Tuning a minibinder against a ribonuclease P protein

Our target is the ribonuclease P protein component from Erysipelotrichia: MKKELRVKTNEEFQKIITCGKCKTSHSFVMCYYPTEKERDRIGISVGKKIGNAVIRNKVKRQVRMMVQQSCNFKTGYDYIFIVRTNYLKFDYQKNKNDLSRLYNSVYNR

Our starting design is a minibinder of 69 residues: MEEKKETREELIEIAEDLLDVIVERVGVKGEKAKEIAEEIIKNFASNGGDEDFIAALLKLFMAFLKKMA

The predicted pose of the binder on its target:
Amino acid sequence: MKKELRVKTNEEFQKIITCGKCKTSHSFVMCYYPTEKERDRIGISVGKKIGNAVIRNKVKRQVRMMVQQSCNFKTGYDYIFIVRTNYLKFDYQKNKNDLSRLYNSVYNR
Amino acid sequence: MEEKKETREELIEIAEDLLDVIVERVGVKGEKAKEIAEEIIKNFASNGGDEDFIAALLKLFMAFLKKMA
Repeated sequence: MKKELRVKTNEEFQKIITCGKCKTSHSFVMCYYPTEKERDRIGISVGKKIGNAVIRNKVKRQVRMMVQQSCNFKTGYDYIFIVRTNYLKFDYQKNKNDLSRLYNSVYNR
Repeated sequence: MEEKKETREELIEIAEDLLDVIVERVGVKGEKAKEIAEEIIKNFASNGGDEDFIAALLKLFMAFLKKMA
């Protein structure tokens, strides 16, 4: 995922979670907030409850891949995906489908 | 599209995952931490969040803030 498409600063993260809307799924909490930029930004957060650093880094890489394959960066929103512990109960394809369904619930009608 | 309600235990797990991420990313201290936590809970409430989920968030944030004191 390209650097300009990432939610990078803590101020950006804070704005999305305090001012935006959030939806939940089996494996994710997705928060989103309107953006003034031409391209959407997407942040991925993996909490310590998911596992050790090796597991968390693996999950973060997997979710970045799902985002690249499933998301259109031209929806008019910035997004934060927070990974739930349920993520570990499902395989990659099921989690990718879950992320896609959640994302499309905001963008696609 | 049907919304599936989580159990109380699942709501607590979601709240804990959110708290873990928020504390790490936001960098909360003292009274400012309390203000930010209250604003986050209010935002989830205004997004039509489950009352049990909001209560779990509040409980966990307050417990966390007591540890920092």

The site has a hydrophobic patch made of target Phe13, Ile17, Val29 and Ile82. Around it lie a strand running from target Lys21 to Thr24 and the positive charges of target Lys48, Lys49 and Arg84. Every structure and binding outcome here is computed rather than measured. Each trial makes substitutions in the best binder so far, which we call the parent. At the outset, that binder cannot be placed on the target with confidence.

Trial 1 changes aspartate 20 to asparagine and glutamate 39 to aspartate, and predicted binding is on par with the parent. Removing a charge in helix 1 and shortening an acid in helix 2 yields no reliable pose, so the parent stays.

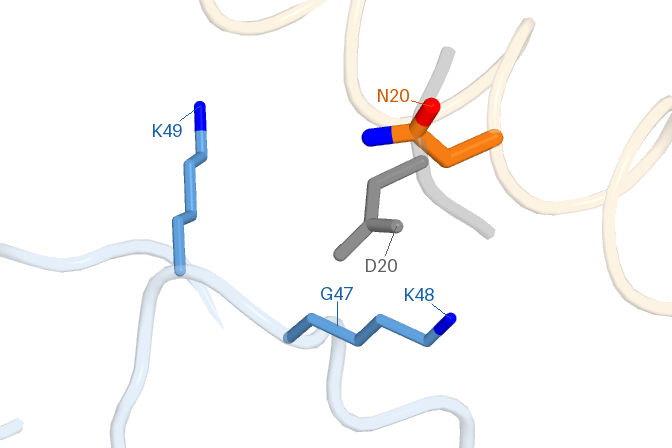
Aspartate 20 to asparagine near target Gly47, Lys48 and Lys49, with the old side chain gray, the new one orange and target residues blue. These views use one predicted model apiece and draw its polar contacts as dashes; the text counts only contacts that most of the models share.

Trial 2 changes glutamate 6 to leucine and isoleucine 22 to leucine, and our model suggests that recognition is unaffected. With these leucines in the opening loop and helix 1, placement remains uncertain, and neither is kept.

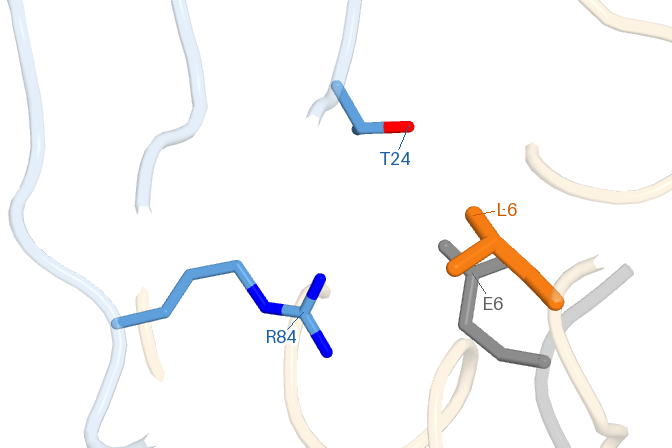
Glutamate 6 to leucine, with target Thr24 and Arg84.

Trial 3 changes lysine 4 to arginine, aspartate 17 to glycine, arginine 25 to lysine and isoleucine 36 to glutamate, and predicted affinity hardly moves. The substitutions span the opening loop and the first two helices, but give no trustworthy contacts to interpret. The parent stays.

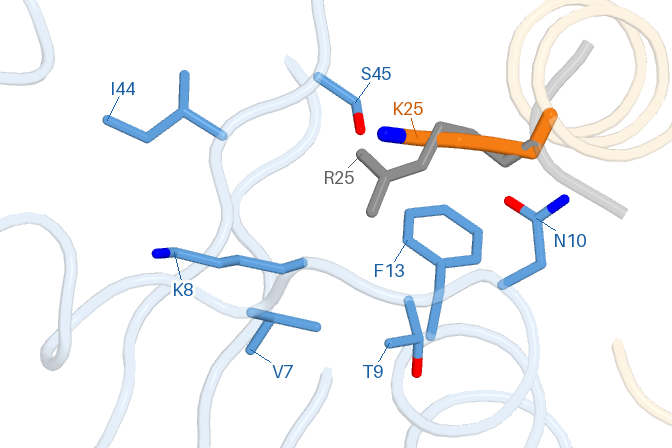
Arginine 25 to lysine, with target Asn10, Phe13, Ser45 and their neighbours.

Trial 4 changes aspartate 20 to glutamine and arginine 25 to leucine, both in helix 1: computed binding is flat. The pose is still unresolved, and we continue from the starting design.

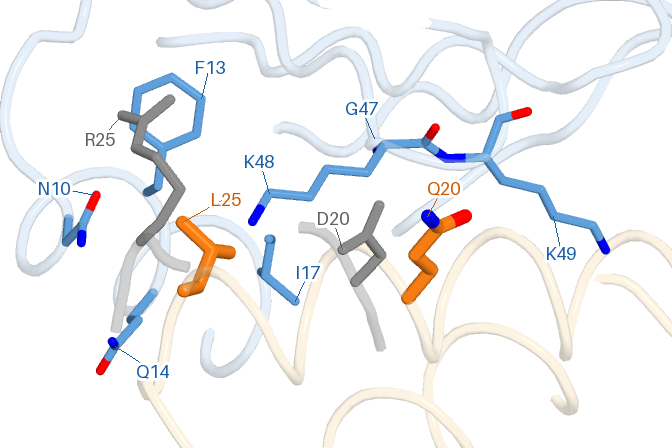
Arginine 25 to leucine and aspartate 20 to glutamine, with target residues including Phe13, Ile17, Lys48 and Lys49.

Trial 5 changes glutamate 6 to tyrosine, and the modelled variant seems a stronger binder. A confident pose appears, with this loop tyrosine resting against target Thr24. The substitution comes alone and so earns the credit, perhaps because a ring offers the threonine more surface than a flexible acid or the leucine tried earlier. This becomes the parent.

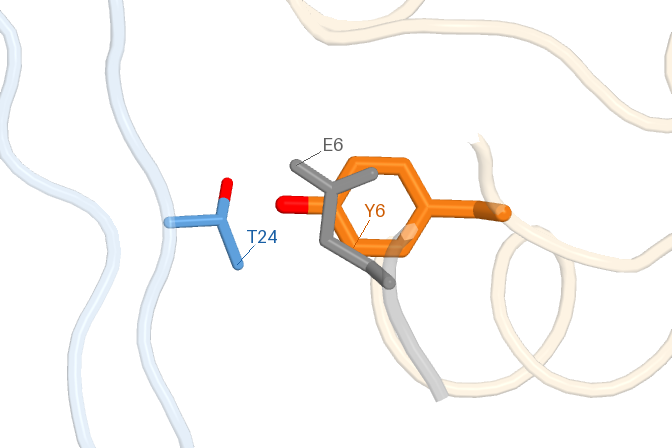
Glutamate 6 to tyrosine beside target Thr24, with the old binder laid onto the new pose.

Trial 6 changes glutamate 51 to aspartate and alanine 55 to threonine, which increases predicted affinity. In helix 3, the shorter acid gives up a salt bridge to target Lys23 but still lies against it and hydrogen bonds to the backbone of target Thr24. Where binder Ala55 only grazed target Cys22, the threonine bonds to its backbone and meets target Lys21. Short polar groups seem to suit this strand, though binder Tyr6, Asp17 and Lys59 also gain bonds to the target backbone. Both substitutions carry forward.

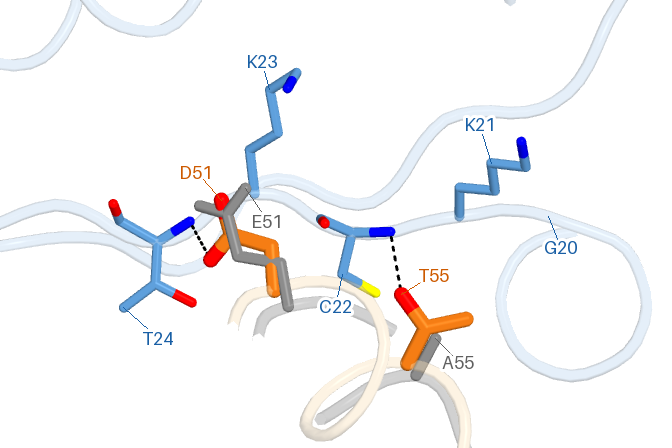
Glutamate 51 to aspartate and alanine 55 to threonine, along target Gly20 to Thr24.

Trial 7 changes glutamate 16 to leucine, aspartate 17 to glutamate, glutamate 24 to leucine and lysine 59 to glutamine, and binding is expected to match the parent. The longer acid at 17 keeps the salt bridge to target Arg84 and the bonds to target Thr85, while losing the bridge to target Lys49. Binder Gln59 still reaches the backbone of target Gly20, and the leucines make much the same contacts as the glutamates did. Most roles are preserved, which may explain the tie. The parent stays.

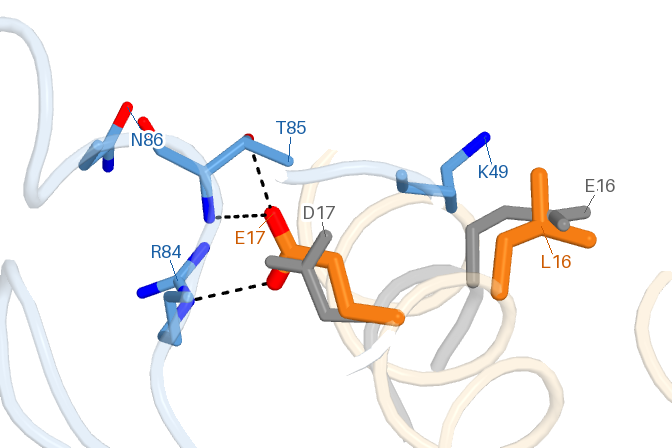
Aspartate 17 to glutamate and glutamate 16 to leucine, with target Lys49, Arg84, Thr85 and Asn86.

Trial 8 changes arginine 25 to lysine and lysine 66 to leucine, and our model suggests little effect on recognition. Binder Lys25 loses the arginine's side-chain bonds to target Asn10 and Ser45, but keeps its backbone bond to the former and its contact with target Phe13. In helix 3, Leu66 touches target Gln14 without the old hydrogen bond. Those side-chain bonds look dispensable, and the parent stays.

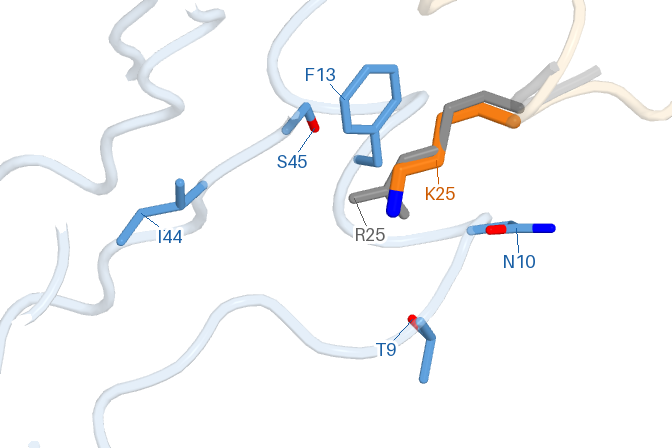
Arginine 25 to lysine, with target Thr9, Asn10, Phe13, Ile44 and Ser45.

Trial 9 changes arginine 25 to isoleucine and leucine 58 to alanine, and predicted affinity climbs. Binder Ile25 sits against target Phe13 and Gln14, and its backbone now bonds to target Gln14 as well as Asn10. In helix 3, Ala58 largely withdraws from target Ile17, while binder Glu24 gains a salt bridge to target Lys48. Smaller side chains may let the helices settle differently, but we cannot separate their effects. Both are kept.

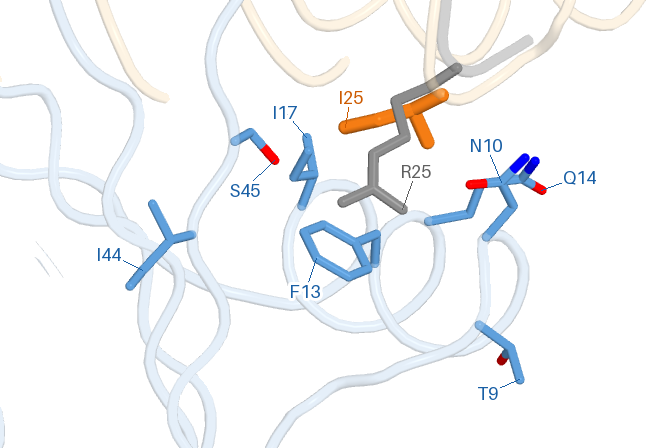
Arginine 25 to isoleucine, with target residues including Asn10, Phe13, Gln14 and Ile17.

Trial 10 changes tyrosine 6 to serine and lysine 59 to valine: computed binding is sharply down. Serine loses the ring's contact with target Thr24. Valine, short and nonpolar, loses both the contact with target Thr18 and the bond to the backbone of target Gly20. The whole pose shifts, suggesting that one or both positions act as anchors. We keep the parent.

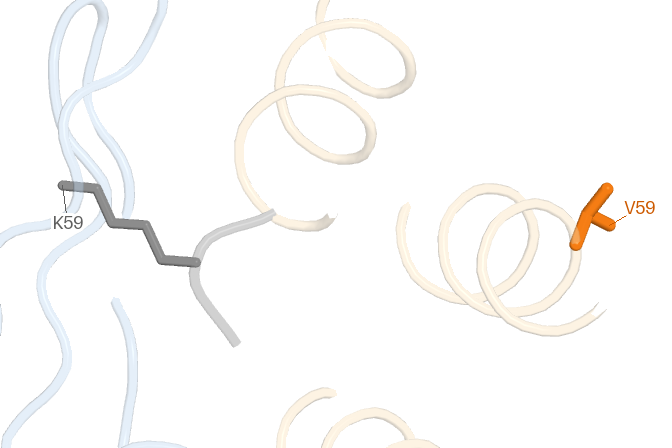
Lysine 59 to valine, with the old binder laid onto the new pose and no target residue near enough to draw.

Trial 11 changes isoleucine 14 to phenylalanine and aspartate 20 to asparagine, and the modelled variant seems a weaker binder. In helix 1, the ring adds target Val29 to existing contacts with target Thr24 and Arg84. Asparagine keeps the bonds to the backbone of target Lys48 and Lys49, but has no charge, and binder Glu24 loses its salt bridge. Weaker attraction to those lysines could be responsible, as could the ring's bulk. Neither is kept.

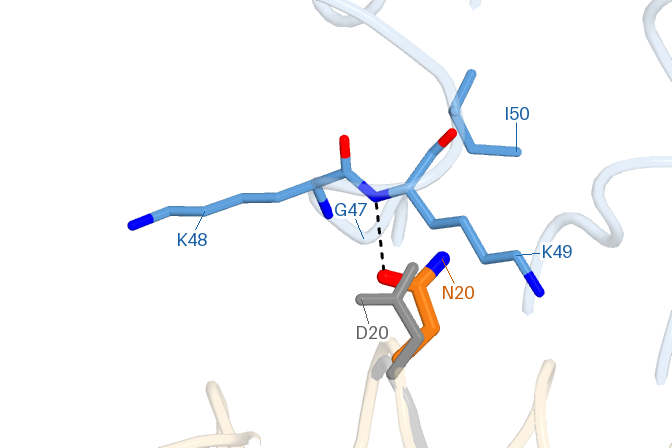
Aspartate 20 to asparagine, with target Gly47 to Ile50.

Trial 12 changes glutamate 24 to tyrosine and threonine 55 to glutamine, which greatly decreases predicted affinity. In the parent, these positions supply a salt bridge to target Lys48 and a bond to the backbone of target Cys22. The variant has no dependable pose, so we cannot say which substitution matters more, and we discard both.

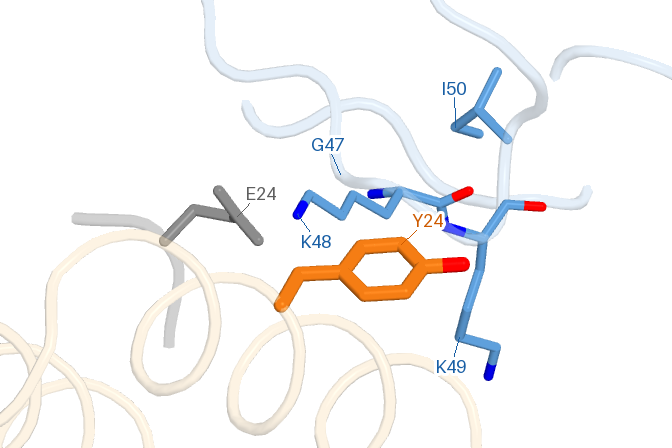
Glutamate 24 to tyrosine near target Gly47 to Ile50, with the variant laid onto the parent's pose.

Trial 13 changes methionine 1 to glycine, glutamate 16 to tyrosine, isoleucine 25 to lysine and methionine 62 to leucine, and binding is predicted to be tighter. Binder positions 1 and 16 have little target contact before or after, and Leu62 takes over the methionine's place against target Gln14 and Ile17. Binder Lys25 keeps the backbone bonds and lies against target Asn10 and Phe13, while binder Val21 and Ile22 now meet that same phenylalanine. Better packing there may outweigh the loss of the salt bridge from binder Glu24, though no single substitution can claim the gain. All four carry forward.

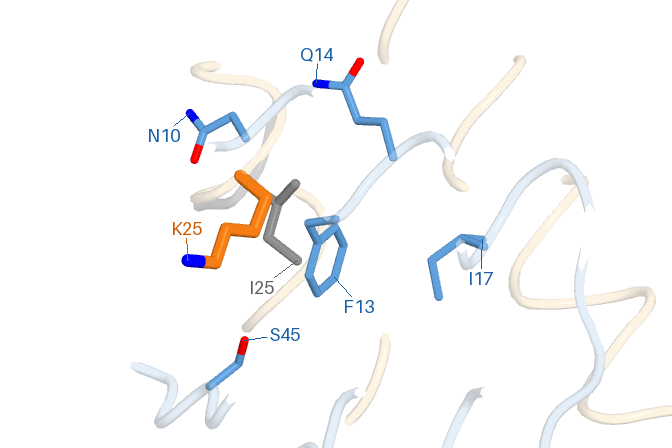
Isoleucine 25 to lysine, with target Asn10, Phe13, Gln14, Ile17 and Ser45.

Trial 14 changes glutamate 39 to asparagine and isoleucine 54 to valine, and our model suggests that recognition is unchanged. Binder position 39 makes no lasting contact, and either residue at 54, in helix 3, only brushes target Cys22, Thr24 and Val29. The parent stays.

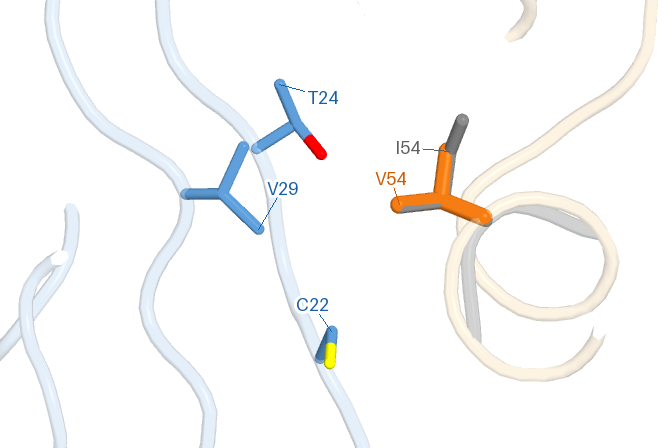
Isoleucine 54 to valine, with target Cys22, Thr24 and Val29.

Trial 15 changes asparagine 47 to lysine and glycine 49 to proline, and predicted affinity falls steeply. Neither loop position holds the target before or after, so the contacts explain little, although binder Lys25 loses its backbone bond to target Gln14. Proline may forbid a turn that glycine allows, or the new charge may be unfavorable. Both are dropped.

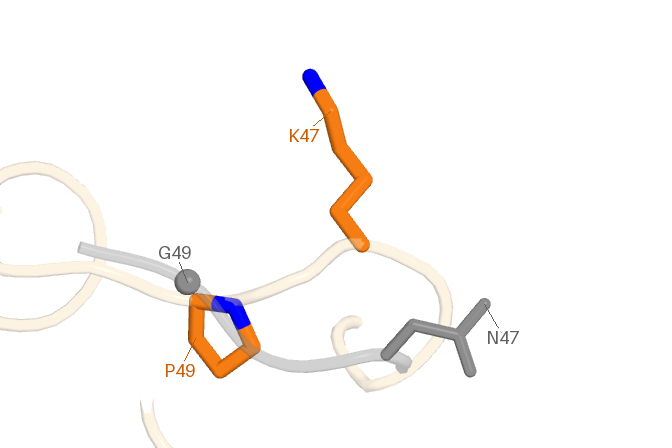
Asparagine 47 to lysine and glycine 49 to proline, with the old binder laid onto the new pose and no target residue within drawing range.

Trial 16 changes valine 26 to leucine and isoleucine 54 to threonine: computed binding is down. Both strengthen faint contacts, with Leu26 in helix 1 leaning on target Gln14 and Thr54 hydrogen bonding to target Thr24. But binder Lys25 loses its backbone bond to target Gln14, and binder Ile14 leaves target Arg84. The new contacts may come at the expense of better ones. We keep the parent.

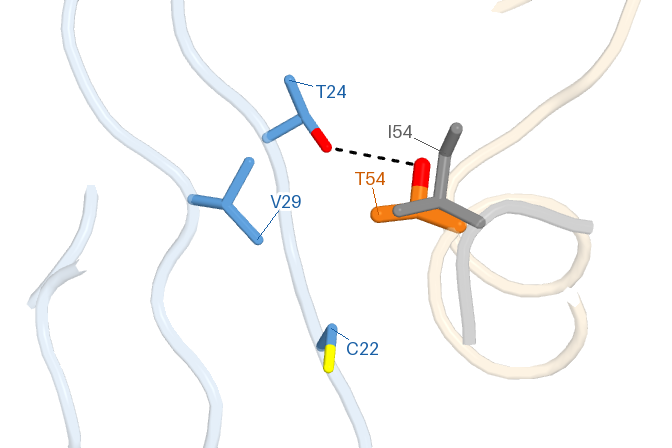
Isoleucine 54 to threonine, with target Cys22, Thr24 and Val29.

Trial 17 changes leucine 18 to phenylalanine and aspartate 20 to phenylalanine, and the modelled variant appears to bind more weakly. In helix 1, Phe18 reaches beyond target Val29 to target Ile17, Cys22, Cys31 and Ile82. Binder Phe20, however, loses the aspartate's charge and its bonds to the backbone of target Lys48 and Lys49. The extra hydrophobic contact may fail to repay that loss, or may itself crowd the interface. Neither is kept.

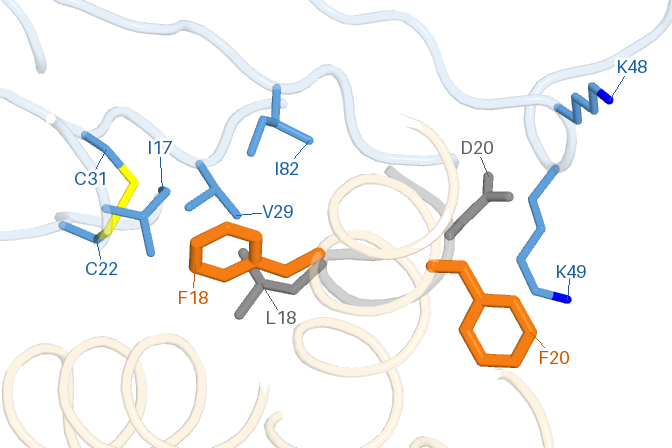
Leucine 18 and aspartate 20 each to phenylalanine, with target residues including Ile17, Val29, Lys48, Lys49 and Ile82.

Trial 18 changes glutamate 10 to alanine and isoleucine 22 to tryptophan, which decreases predicted affinity. In helix 1, Ala10 gives up a marginal contact with target Arg84, while Trp22 extends from target Phe13 to target Ile17 and Ile82. The ring may be too large, or the lost negative charge may matter near the arginine. The parent stays.

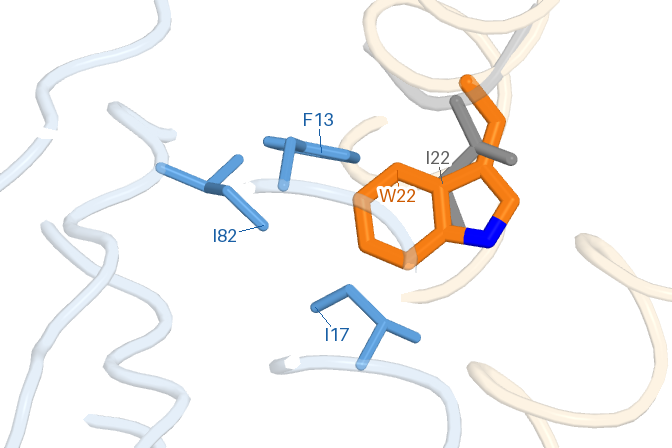
Isoleucine 22 to tryptophan, with target Phe13, Ile17 and Ile82.

Trial 19 changes isoleucine 54 to valine alone, and predicted binding is on par with the parent. Like isoleucine, valine skims target Cys22, Thr24 and Val29, although binder Ile14 loses touch with target Arg84. The extra carbon seems to matter little, and the parent stays.

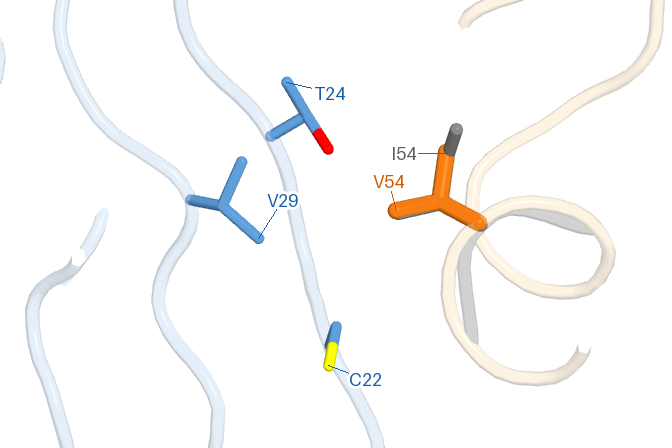
Isoleucine 54 to valine, beside target Cys22, Thr24 and Val29.

The best design is therefore the one from trial 13, predicted to bind far better than the start and with a confident interface: GEEKKYTREELIEIAYDLLDVIVEKVGVKGEKAKEIAEEIIKNFASNGGDDDFITALAKLFLAFLKKMA

It differs from the starting binder at Gly1, Tyr6, Tyr16, Lys25, Asp51, Thr55, Ala58 and Leu62.

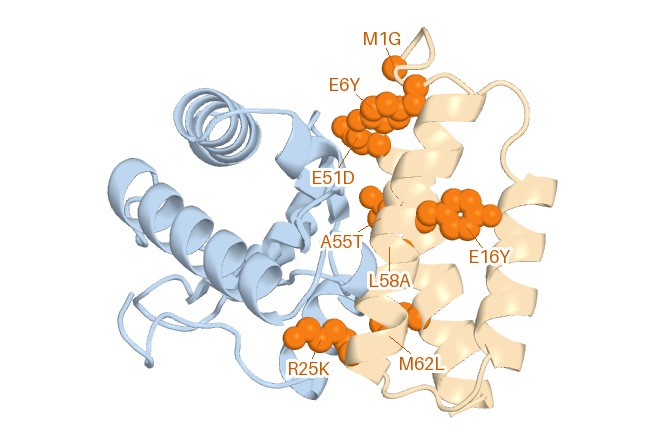
The whole final complex, with the target pale blue, the binder pale orange and side chains that differ from the start as orange spheres.

So what does this target want? Along its strand, the predictions favor a tyrosine at binder position 6 against target Thr24, the only gain traced to a single substitution, and short polar residues at binder 51 and 55 that bond to the target backbone. Toward its basic residues, they favor acids, with binder Asp17 meeting target Arg84 and Thr85, and binder Asp20 meeting the backbone of target Lys48 and Lys49.

Across the hydrophobic patch and its rim, they favor moderate aliphatic side chains at binder positions 14, 18, 21, 22 and 62. Binder position 25 bonds through its backbone and covers target Phe13 with either isoleucine or lysine. A long polar side chain suits binder 59, reaching the backbone around target Gly20, while binder 66 rests on target Gln14.

The predictions disfavor variants that put large rings at binder 14, 18, 22 or 24, remove the acid at 20, shorten 6 and 59, lengthen 55, pair Leu26 with Thr54, or bring lysine and proline into the loop before helix 3. Each of those warnings comes from paired substitutions, so the blame is uncertain. Overall, the predictions favor preserving the backbone hydrogen bonds and matching charges over adding bulk to touch more of the target.